# Nanobody variants against a bacterial DUF1318 protein

The target is a bacterial protein containing a DUF1318 domain. The site considered here is mostly helical, with a short stretch of loop, and mixes charged side chains with nonpolar patches.

Target sequence: MHYRAHVALALAVSVYAVPVNAQTQEEQALSLLRASSAQSAIITFCGKHYAIDGTTALRISQTARDVATKVLGQEQANAAFKDELARRYAEVKEVGEQQWCADQREALSEGEVRIFKD

The starting binder is a nanobody of 120 residues: EVQVVESGGGLVQPGGSLRLSCAASGFTRSFTLYAIGWYRQAPGNQHERVAIILLKGTTFYPDSVKGRFTISRDNAKNTGYLQMNSLKSEDTAVYYCAAENYIPAGIVYWGQGTQVTVSS

The two are predicted to dock like this:
């Protein structure tokens, strides 16, 4: 559990993270919440377009939120997650559901975490 | 192409205030979809993020500036701001605005920077 969860989570998060000097624990926690919000939006919007491993996506998203909560505290972590999730919903509205989901699938295709089954 | 341009830097006495502006243009998506960050770099140091603001106004500050710096954004004007109060000599640095796009991950659009000098 610890070894595989840590490795998979770190690799998945790097696809969504901003790489500029993101070395502090606070910056890493924000990157995890950014990834978690993307995974939540994938679960919400992309199942009718692609085969989604929703159980894996939810587990990874919750683990990322738990780690970020230990760093930021529950109030700040929840506020940041909700803000980033609102941004993902705005992206879907602006880009369109089909295209947005295709963009996420492409971005995740080079990672080790398989949320899109195909 | 996304571009950001900083302004508002200058020379100020310790305890003084400055307001930096970050004017952004060239978006293929709405400005609102970008996180806006302020970074600084003093000679010989690596970049330090001093503020970031998200879509709904959630903000983060490191302890070194918390309570003294305030980030804000005016989405109608495609502009971010950094209000810096109670400035100290250790705040002397070049300040950069960054528009941070998370799709695809890792794309950050930087300005050329604006010098802030706090003379002791």
């Amino acid at each position: 559990m610890h070894y595989r969860a840590h490795v998979a989570l770190a690799l998945a998060v790097s696809v969504y993270a901003v790489p500029v000097n993101a070395q502090t624990q606070e910056e890493q926690a924000l990157s995890l919440l950014r990834a978690s919000s993307a995974q939540s939006a994938i679960i919400t919007f992309c199942g009718k377009h692609y085969a989604i491993d929703g159980t894996t996506a939810l587990r990874i998203s919750q683990t990322a939120r738990d780690v970020a909560t230990k760093v930021l505290g529950q109030e700040q972590a929840n506020a940041a997650f909700k803000d980033e999730l609102a941004r993902r919903y705005a992206e879907v509205k602006e880009v369109g559901e089909q295209q947005w989901c295709a963009d996420q699938r492409e971005a995740l295709s080079e990672g080790e975490v398989r949320i899109f089954k195909d | 192409e996304v571009q950001v341009v900083e302004s508002g830097g200058g020379l100020v006495q310790p305890g003084g205030s400055l307001r930096l502006s970050c004017a952004a243009s060239g978006f293929t998506r709405s400005f609102t979809l970008y996180a806006i960050g302020w970074y600084r770099q003093a000679p010989g140091n690596q970049h330090e993020r001093v503020a970031i603001i998200l879509l709904k106004g959630t903000t983060f500050y490191p302890d070194s500036v918390k309570g003294r710096f305030t980030i804000s954004r005016d989405n109608a004007k495609n502009t971010g701001y950094l209000q810096m109060n109670s400035l100290k000599s250790e705040d002397t640095a070049v300040y950069y605005c960054a528009a941070e796009n998370y799709i695809p991950a890792g794309i950050v659009y930087w300005g050329q920077g604006t010098q802030v000098t706090v003379s002791s």

All structures and binding effects described here are computed predictions, and none is an experimental finding. Residues are numbered sequentially along each chain, without an antibody numbering scheme.

In the starting model, the binder's CDR2 loop gathers around target Asp83, and CDR1 lies against the stretch from target Arg87 to Val95. CDR3 reaches target residues that include Val18, Arg34, Arg88 and Glu91, while the binder's framework residue Arg49 forms a salt bridge with target Glu27. Each mutant is made from the running best and compared with it, beginning with this design.

## Phenylalanine in place of Tyr61

Would the binder hold the target more firmly with phenylalanine in place of Tyr61?

No, it is predicted to hold less firmly. This CDR2 tyrosine only grazes target Glu26, yet without its hydroxyl the mutant has no reliable modelled placement on the target. So faint a contact does not explain the loss. Tyr61 stays.

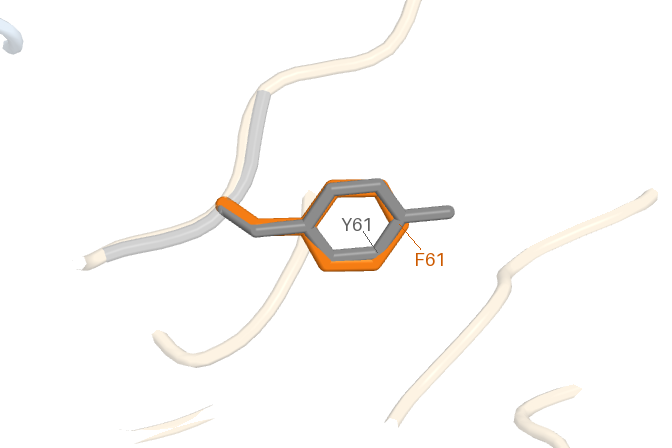
Phenylalanine (orange) in place of binder Tyr61 (gray), overlaid on the earlier pose, with no target residue (blue in other close-ups) near enough to draw. Each close-up shows one of several predicted models, with close polar atoms joined by dashes; the text follows the consensus of the predictions, so the two can differ.

## Arginine in place of Pro104

How does arginine in place of Pro104 affect the bound state?

The modelled bound state is destabilised. Pro104, in CDR3, has no lasting contact with the target, and the mutant's position is uncertain. Proline restricts the backbone, so a flexible, charged arginine may disturb the shape of the loop. The replacement is dropped.

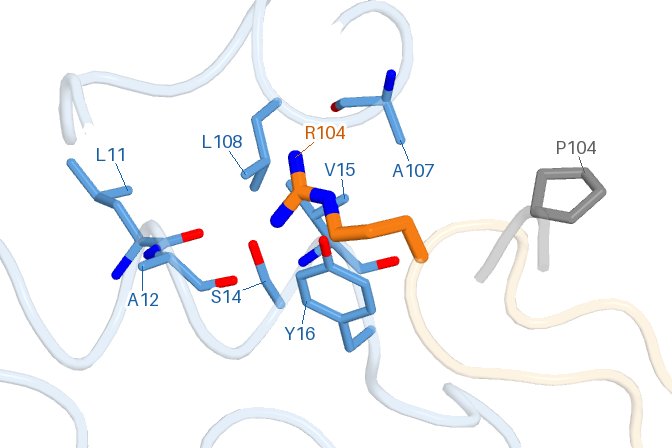
Arginine in place of binder Pro104, overlaid on the earlier pose, with target residues including Val15, Tyr16 and Ala107.

## Tryptophan in place of Leu55

Does tryptophan in place of Leu55 help or hurt?

It hurts predicted binding. In CDR2, Leu55 rests its side chain against target Arg87 while its backbone hydrogen bonds to target Asp83. No dependable complex emerges with tryptophan, whose fused rings may be too bulky to fit with that backbone bond intact. The running best is unchanged.

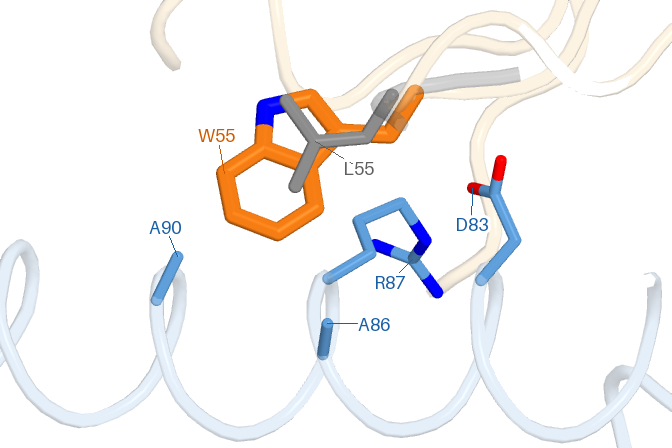
Tryptophan in place of binder Leu55, with target Asp83, Ala86, Arg87 and Ala90.

## Glycine in place of Glu100

Does glycine in place of Glu100 make the binder less effective?

Yes, it is predicted to be less effective. This CDR3 glutamate forms a salt bridge with target Arg34 and lies against target Val18. The mutant cannot be placed with confidence, but glycine has no side chain to supply either contact, and it may also loosen the loop. Glu100 is retained.

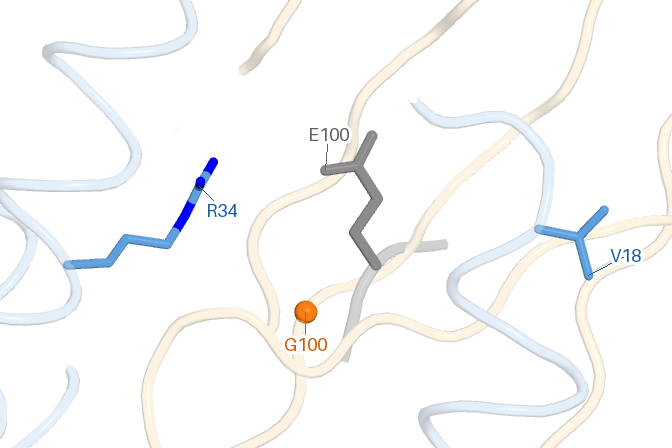
Glycine in place of binder Glu100, with target Val18 and Arg34.

## Asparagine in place of Thr58

What is the expected outcome of asparagine in place of Thr58?

Binding is expected to diminish. Thr58, in CDR2, fits against target Ala80 and Asp83 and hydrogen bonds to the aspartate through both backbone and side chain. Asparagine can also donate hydrogen bonds, but its polar group sits farther out and may miss this geometry. The mutant's pose is unresolved, and threonine stays.

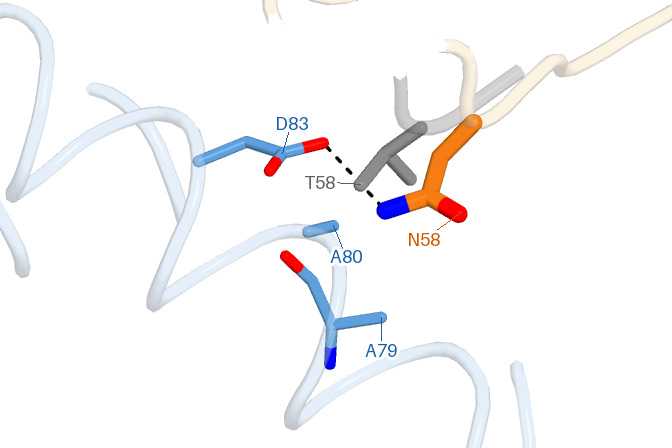
Asparagine in place of binder Thr58, with target Ala79, Ala80 and Asp83.

## Serine in place of Lys56

Would serine in place of Lys56 give the binder a firmer hold?

No, the computed hold is weaker. This CDR2 lysine lies along target Asp83 and Ala86, with its backbone hydrogen bonded to the aspartate. Serine is probably too short to cover the same surface, although the mutant gives no trustworthy pose in which to check. The starting design remains the running best.

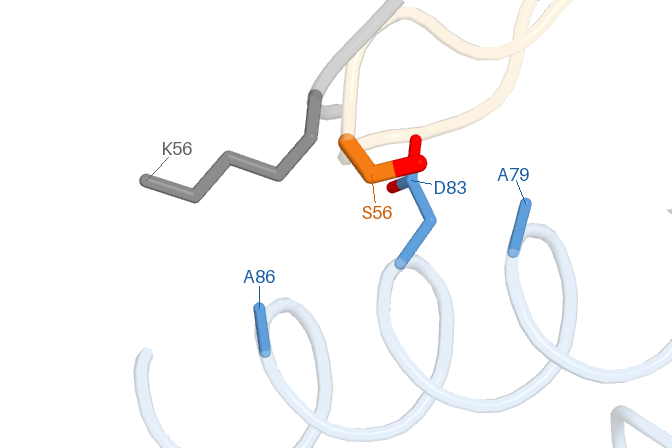
Serine in place of binder Lys56, overlaid on the earlier pose, with target Ala79, Asp83 and Ala86.

## Tyrosine in place of Asn101

What does tyrosine in place of Asn101 do to the bound state?

It is predicted to stabilise it. Neither residue makes a persistent target contact from this CDR3 position in this comparison, so the contacts leave the gain unexplained. The ring might help organise the loop between binder Glu100 and Tyr102, both of which engage target Arg34. This mutant becomes the running best.

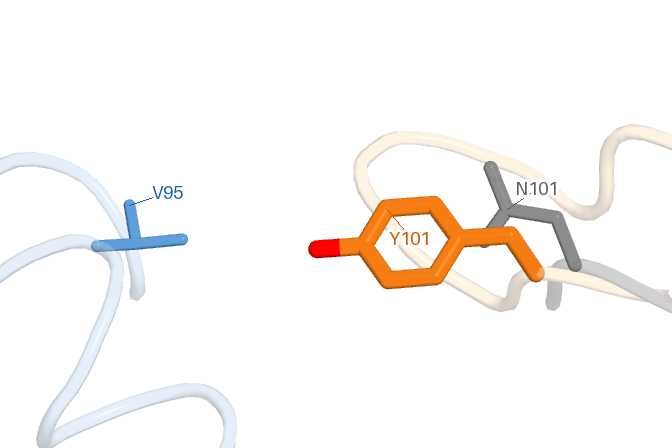
Tyrosine in place of binder Asn101, with target Val95.

## Leucine in place of Val108

Is leucine in place of Val108 a help or a hindrance?

It is a hindrance to modelled binding. Val108, in CDR3, brushes target Val18, whereas leucine keeps no regular contact. The binder also shifts: its Glu100 gains a backbone hydrogen bond to target Arg87, but its Arg49 loses the salt bridge to target Glu27. The longer side chain may therefore do its harm by repositioning the binder. Valine is kept.

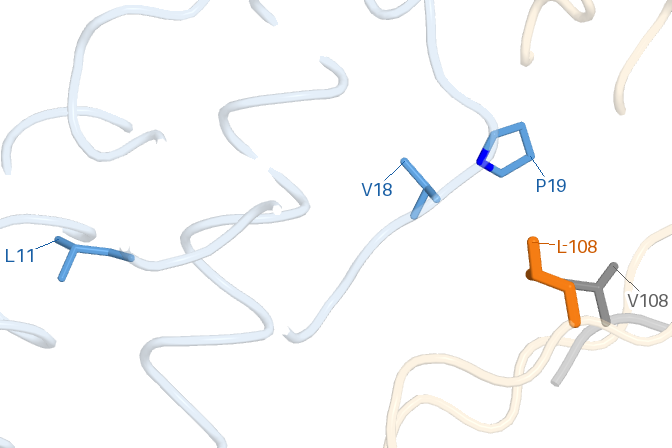
Leucine in place of binder Val108, with target Leu11, Val18 and Pro19.

## Arginine in place of Tyr61

Does arginine in place of Tyr61 leave the binder less effective?

Yes, predicted binding declines. A positive charge near target Glu26 might seem attractive, but arginine only skims that residue, as tyrosine does, and forms no salt bridge. The binder's pose also moves. Since phenylalanine loses too, the complete tyrosine side chain may support the binder's local structure. The replacement is set aside.

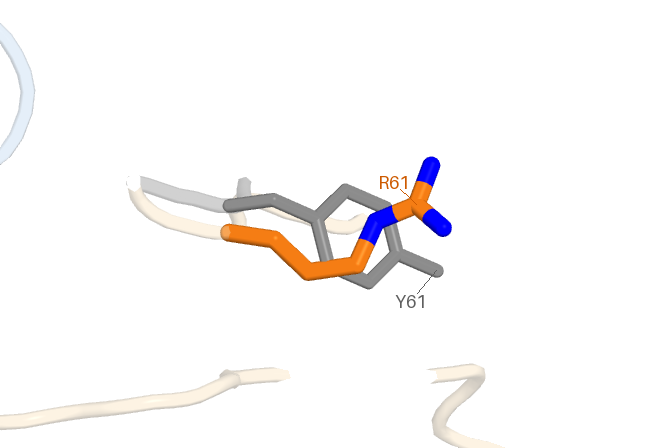
Arginine in place of binder Tyr61, with no target residue near enough to draw.

## Lysine in place of Tyr101

What can be expected from lysine in place of Tyr101?

Predicted binding falls sharply. Tyr101 has no consistent target contact in the running best, so no lost interaction accounts for the drop, and the mutant finds no convincing placement. With both asparagine and lysine ranking below tyrosine, this part of CDR3 may benefit from an aromatic ring. Tyr101 is carried forward.

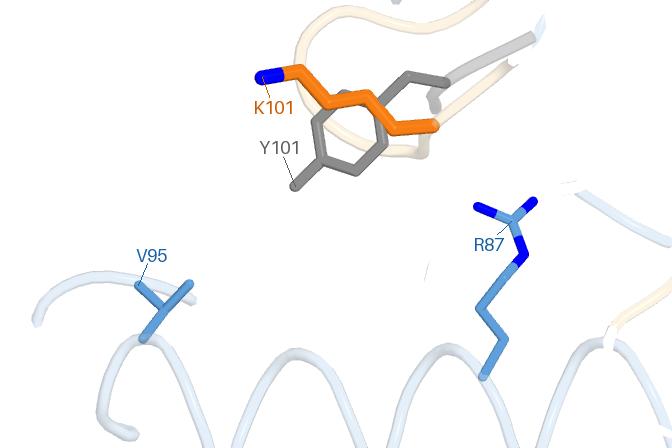
Lysine in place of binder Tyr101, with target Arg87 and Val95.

## Arginine in place of Lys56

With arginine in place of Lys56, would the binder grip more firmly?

No, the predicted grip is far weaker, and the arrangement of the complex becomes uncertain. Arginine preserves the positive charge, so charge alone seems insufficient here. Its broad, flat tip may fit poorly where the slimmer lysine runs along target Asp83 and Ala86. Lysine stays.

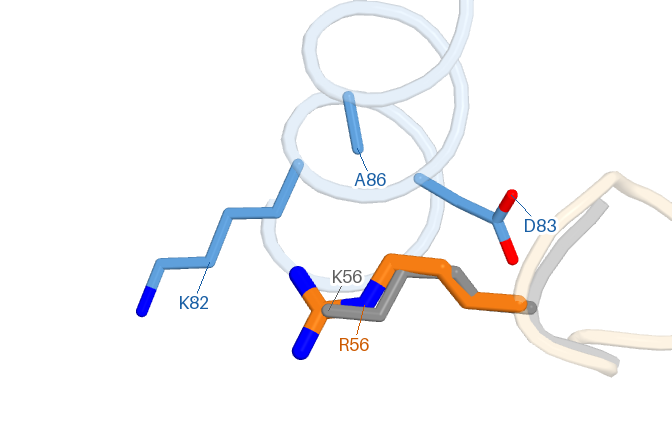
Arginine in place of binder Lys56, with target Lys82, Asp83 and Ala86.

## Valine in place of Thr58

How does the bound state respond to valine in place of Thr58?

It is strongly destabilised in the prediction, with no well-defined pose. Valine has nearly the shape of threonine but carries a methyl where the hydroxyl would bond to target Asp83. Together with the asparagine result, this suggests a need for a precisely placed hydrogen bond donor. Thr58 is retained.

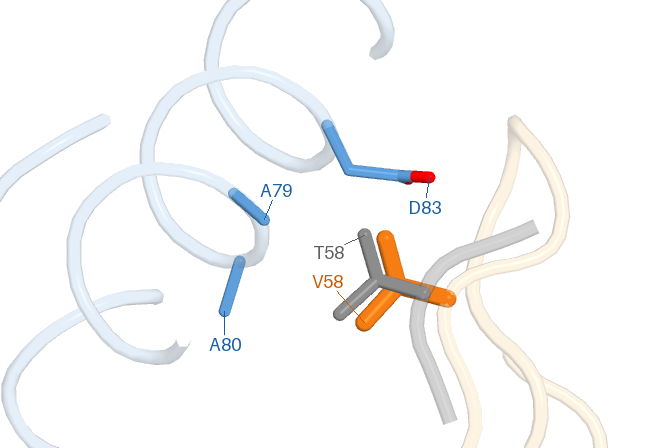
Valine in place of binder Thr58, with target Ala79, Ala80 and Asp83.

## Histidine in place of Lys56

Does histidine in place of Lys56 help binding or hurt it?

It is predicted to hurt badly. Histidine is shorter, stiffer and mostly uncharged, and probably cannot follow lysine's path across target Asp83 and Ala86. The mutant's placement is too doubtful to show what the ring touches instead. The running best stands.

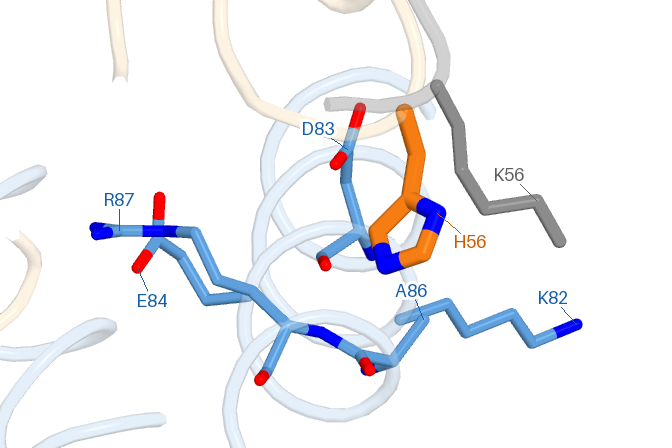
Histidine in place of binder Lys56, overlaid on the earlier pose, with target residues including Asp83, Ala86 and Arg87.

## Glycine in place of Arg29

Is the binder less effective with glycine in place of Arg29?

Yes, it is computed to be far less effective. In the running best, this CDR1 arginine makes only glancing contact with target Glu94 and Val95, too little to explain so large a loss. The mutant has no reliable pose. Glycine may loosen CDR1 or remove a longer-range attraction to the glutamate. Arg29 stays.

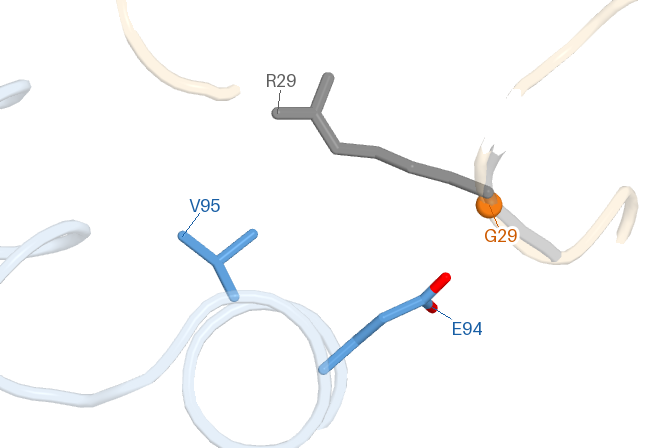
Glycine in place of binder Arg29, with target Glu94 and Val95.

## Alanine in place of Lys56

What is the likely result of alanine in place of Lys56?

Binding is expected to weaken. Alanine keeps the backbone hydrogen bond to target Asp83 and still lies against it, but no longer reaches target Ala86. Smaller residues thus seem to lack lysine's reach, while arginine and histidine seem to lack its slender shape. Lysine is kept.

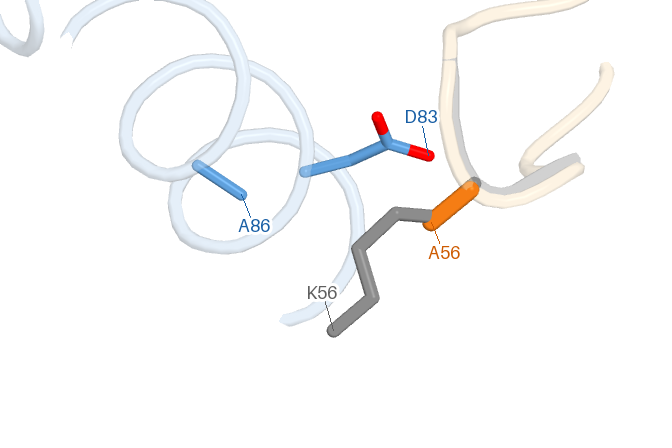
Alanine in place of binder Lys56, with target Asp83 and Ala86.

## Serine in place of Ile103

Would the binder hold on more firmly with serine in place of Ile103?

Yes, the modelled hold is firmer. In CDR3, Ile103 presses a nonpolar side chain against the charged target Glu91. Serine instead hydrogen bonds to target Glu91 and Gln104, which suggests that a small hydroxyl group better suits this polar spot.

Next door, binder Tyr102 gains backbone hydrogen bonds to target Arg87 and Arg88, while binder Leu33 loses its backbone bond to target Arg87. The smaller residue may let CDR3 settle closer to the helix. This mutant becomes the running best.

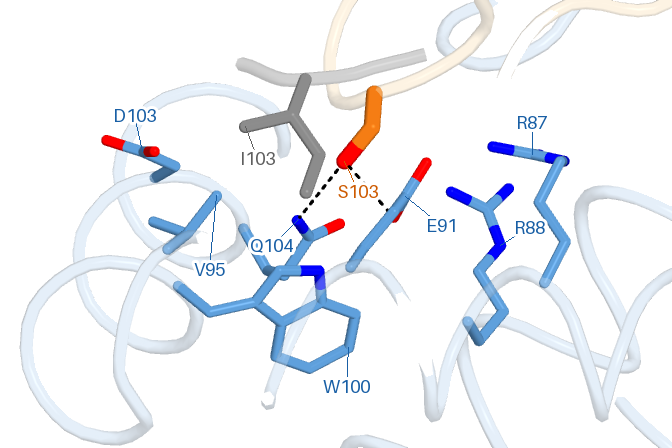
Serine in place of binder Ile103, with target residues including Arg87, Arg88, Glu91 and Gln104.

## Phenylalanine in place of Leu55

What impact does phenylalanine in place of Leu55 have on the bound state?

The computed bound state is stabilised. Phenylalanine preserves the backbone bond to target Asp83 and the contact with target Arg87, and extends over target Ala86 and Ala90. Elsewhere, binder Arg49 gains a salt bridge to target Glu26.

Alanines leave a shallow, nonpolar patch on a helix. A single flat ring plausibly covers it better than leucine does, whereas tryptophan may be too large. The replacement is carried forward.

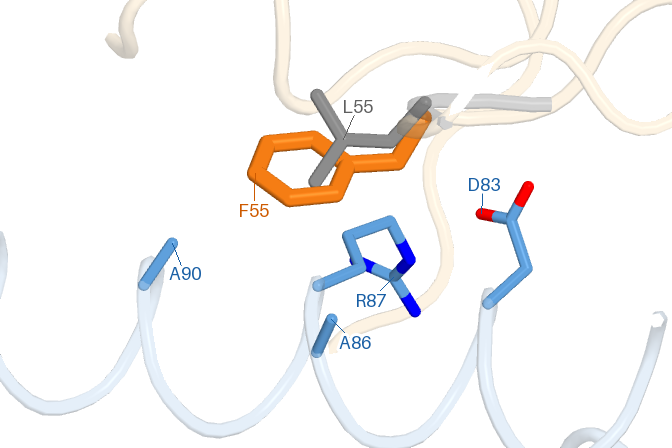
Phenylalanine in place of binder Leu55, with target Asp83, Ala86, Arg87 and Ala90.

## The resulting design

The best design overall has phenylalanine in place of Leu55, tyrosine in place of Asn101 and serine in place of Ile103. Its predicted binding ranks far above that of the start, and its interface is modelled with confidence.

Final sequence: EVQVVESGGGLVQPGGSLRLSCAASGFTRSFTLYAIGWYRQAPGNQHERVAIILFKGTTFYPDSVKGRFTISRDNAKNTGYLQMNSLKSEDTAVYYCAAEYYSPAGIVYWGQGTQVTVSS

In this complex, binder Tyr101 hydrogen bonds to target Glu91, and binder Pro104 rests against target Asp103 and Ala107. Neither position has a steady contact in the starting model.

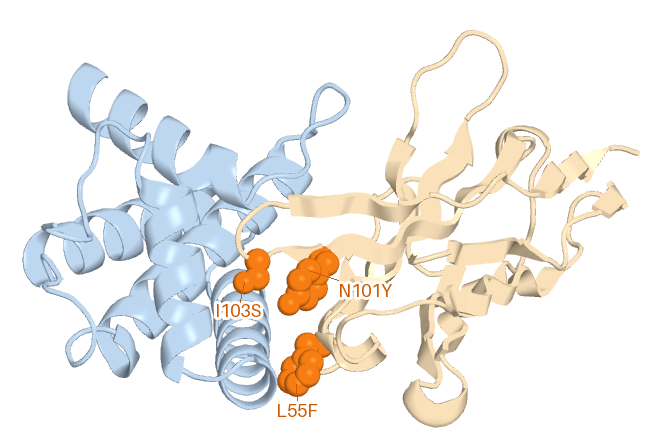
The whole final complex, with the target pale blue, the binder pale orange and the side chains that differ from the start as orange spheres.

## What does this target want from a binder?

The predictions favor a CDR2 whose backbone, from position 55 to 58, hydrogen bonds to target Asp83. Among the side chains compared, they prefer phenylalanine at binder position 55 to cover target Ala86, Arg87 and Ala90, a long, slim lysine at 56, and threonine's hydroxyl at 58. Binder Phe60 covers a patch that includes target Leu30 and Leu72, though no mutant tests it.

In CDR3, they favor glutamate at 100 facing target Arg34, tyrosine at 101, a small polar serine at 103 for target Glu91 and Gln104, and proline at 104. Binder Tyr102 and Arg49 add polar contacts that are likewise untested, while CDR1 meets target Glu94.

The models disfavor stripping the side chain from binder Arg29 or Glu100, enlarging position 55 to tryptophan, and look-alike replacements at 56 and 58 that keep only charge or shape. They also favor leaving binder Tyr61 and Val108 as they are, since even a residue with little target contact can be costly to replace.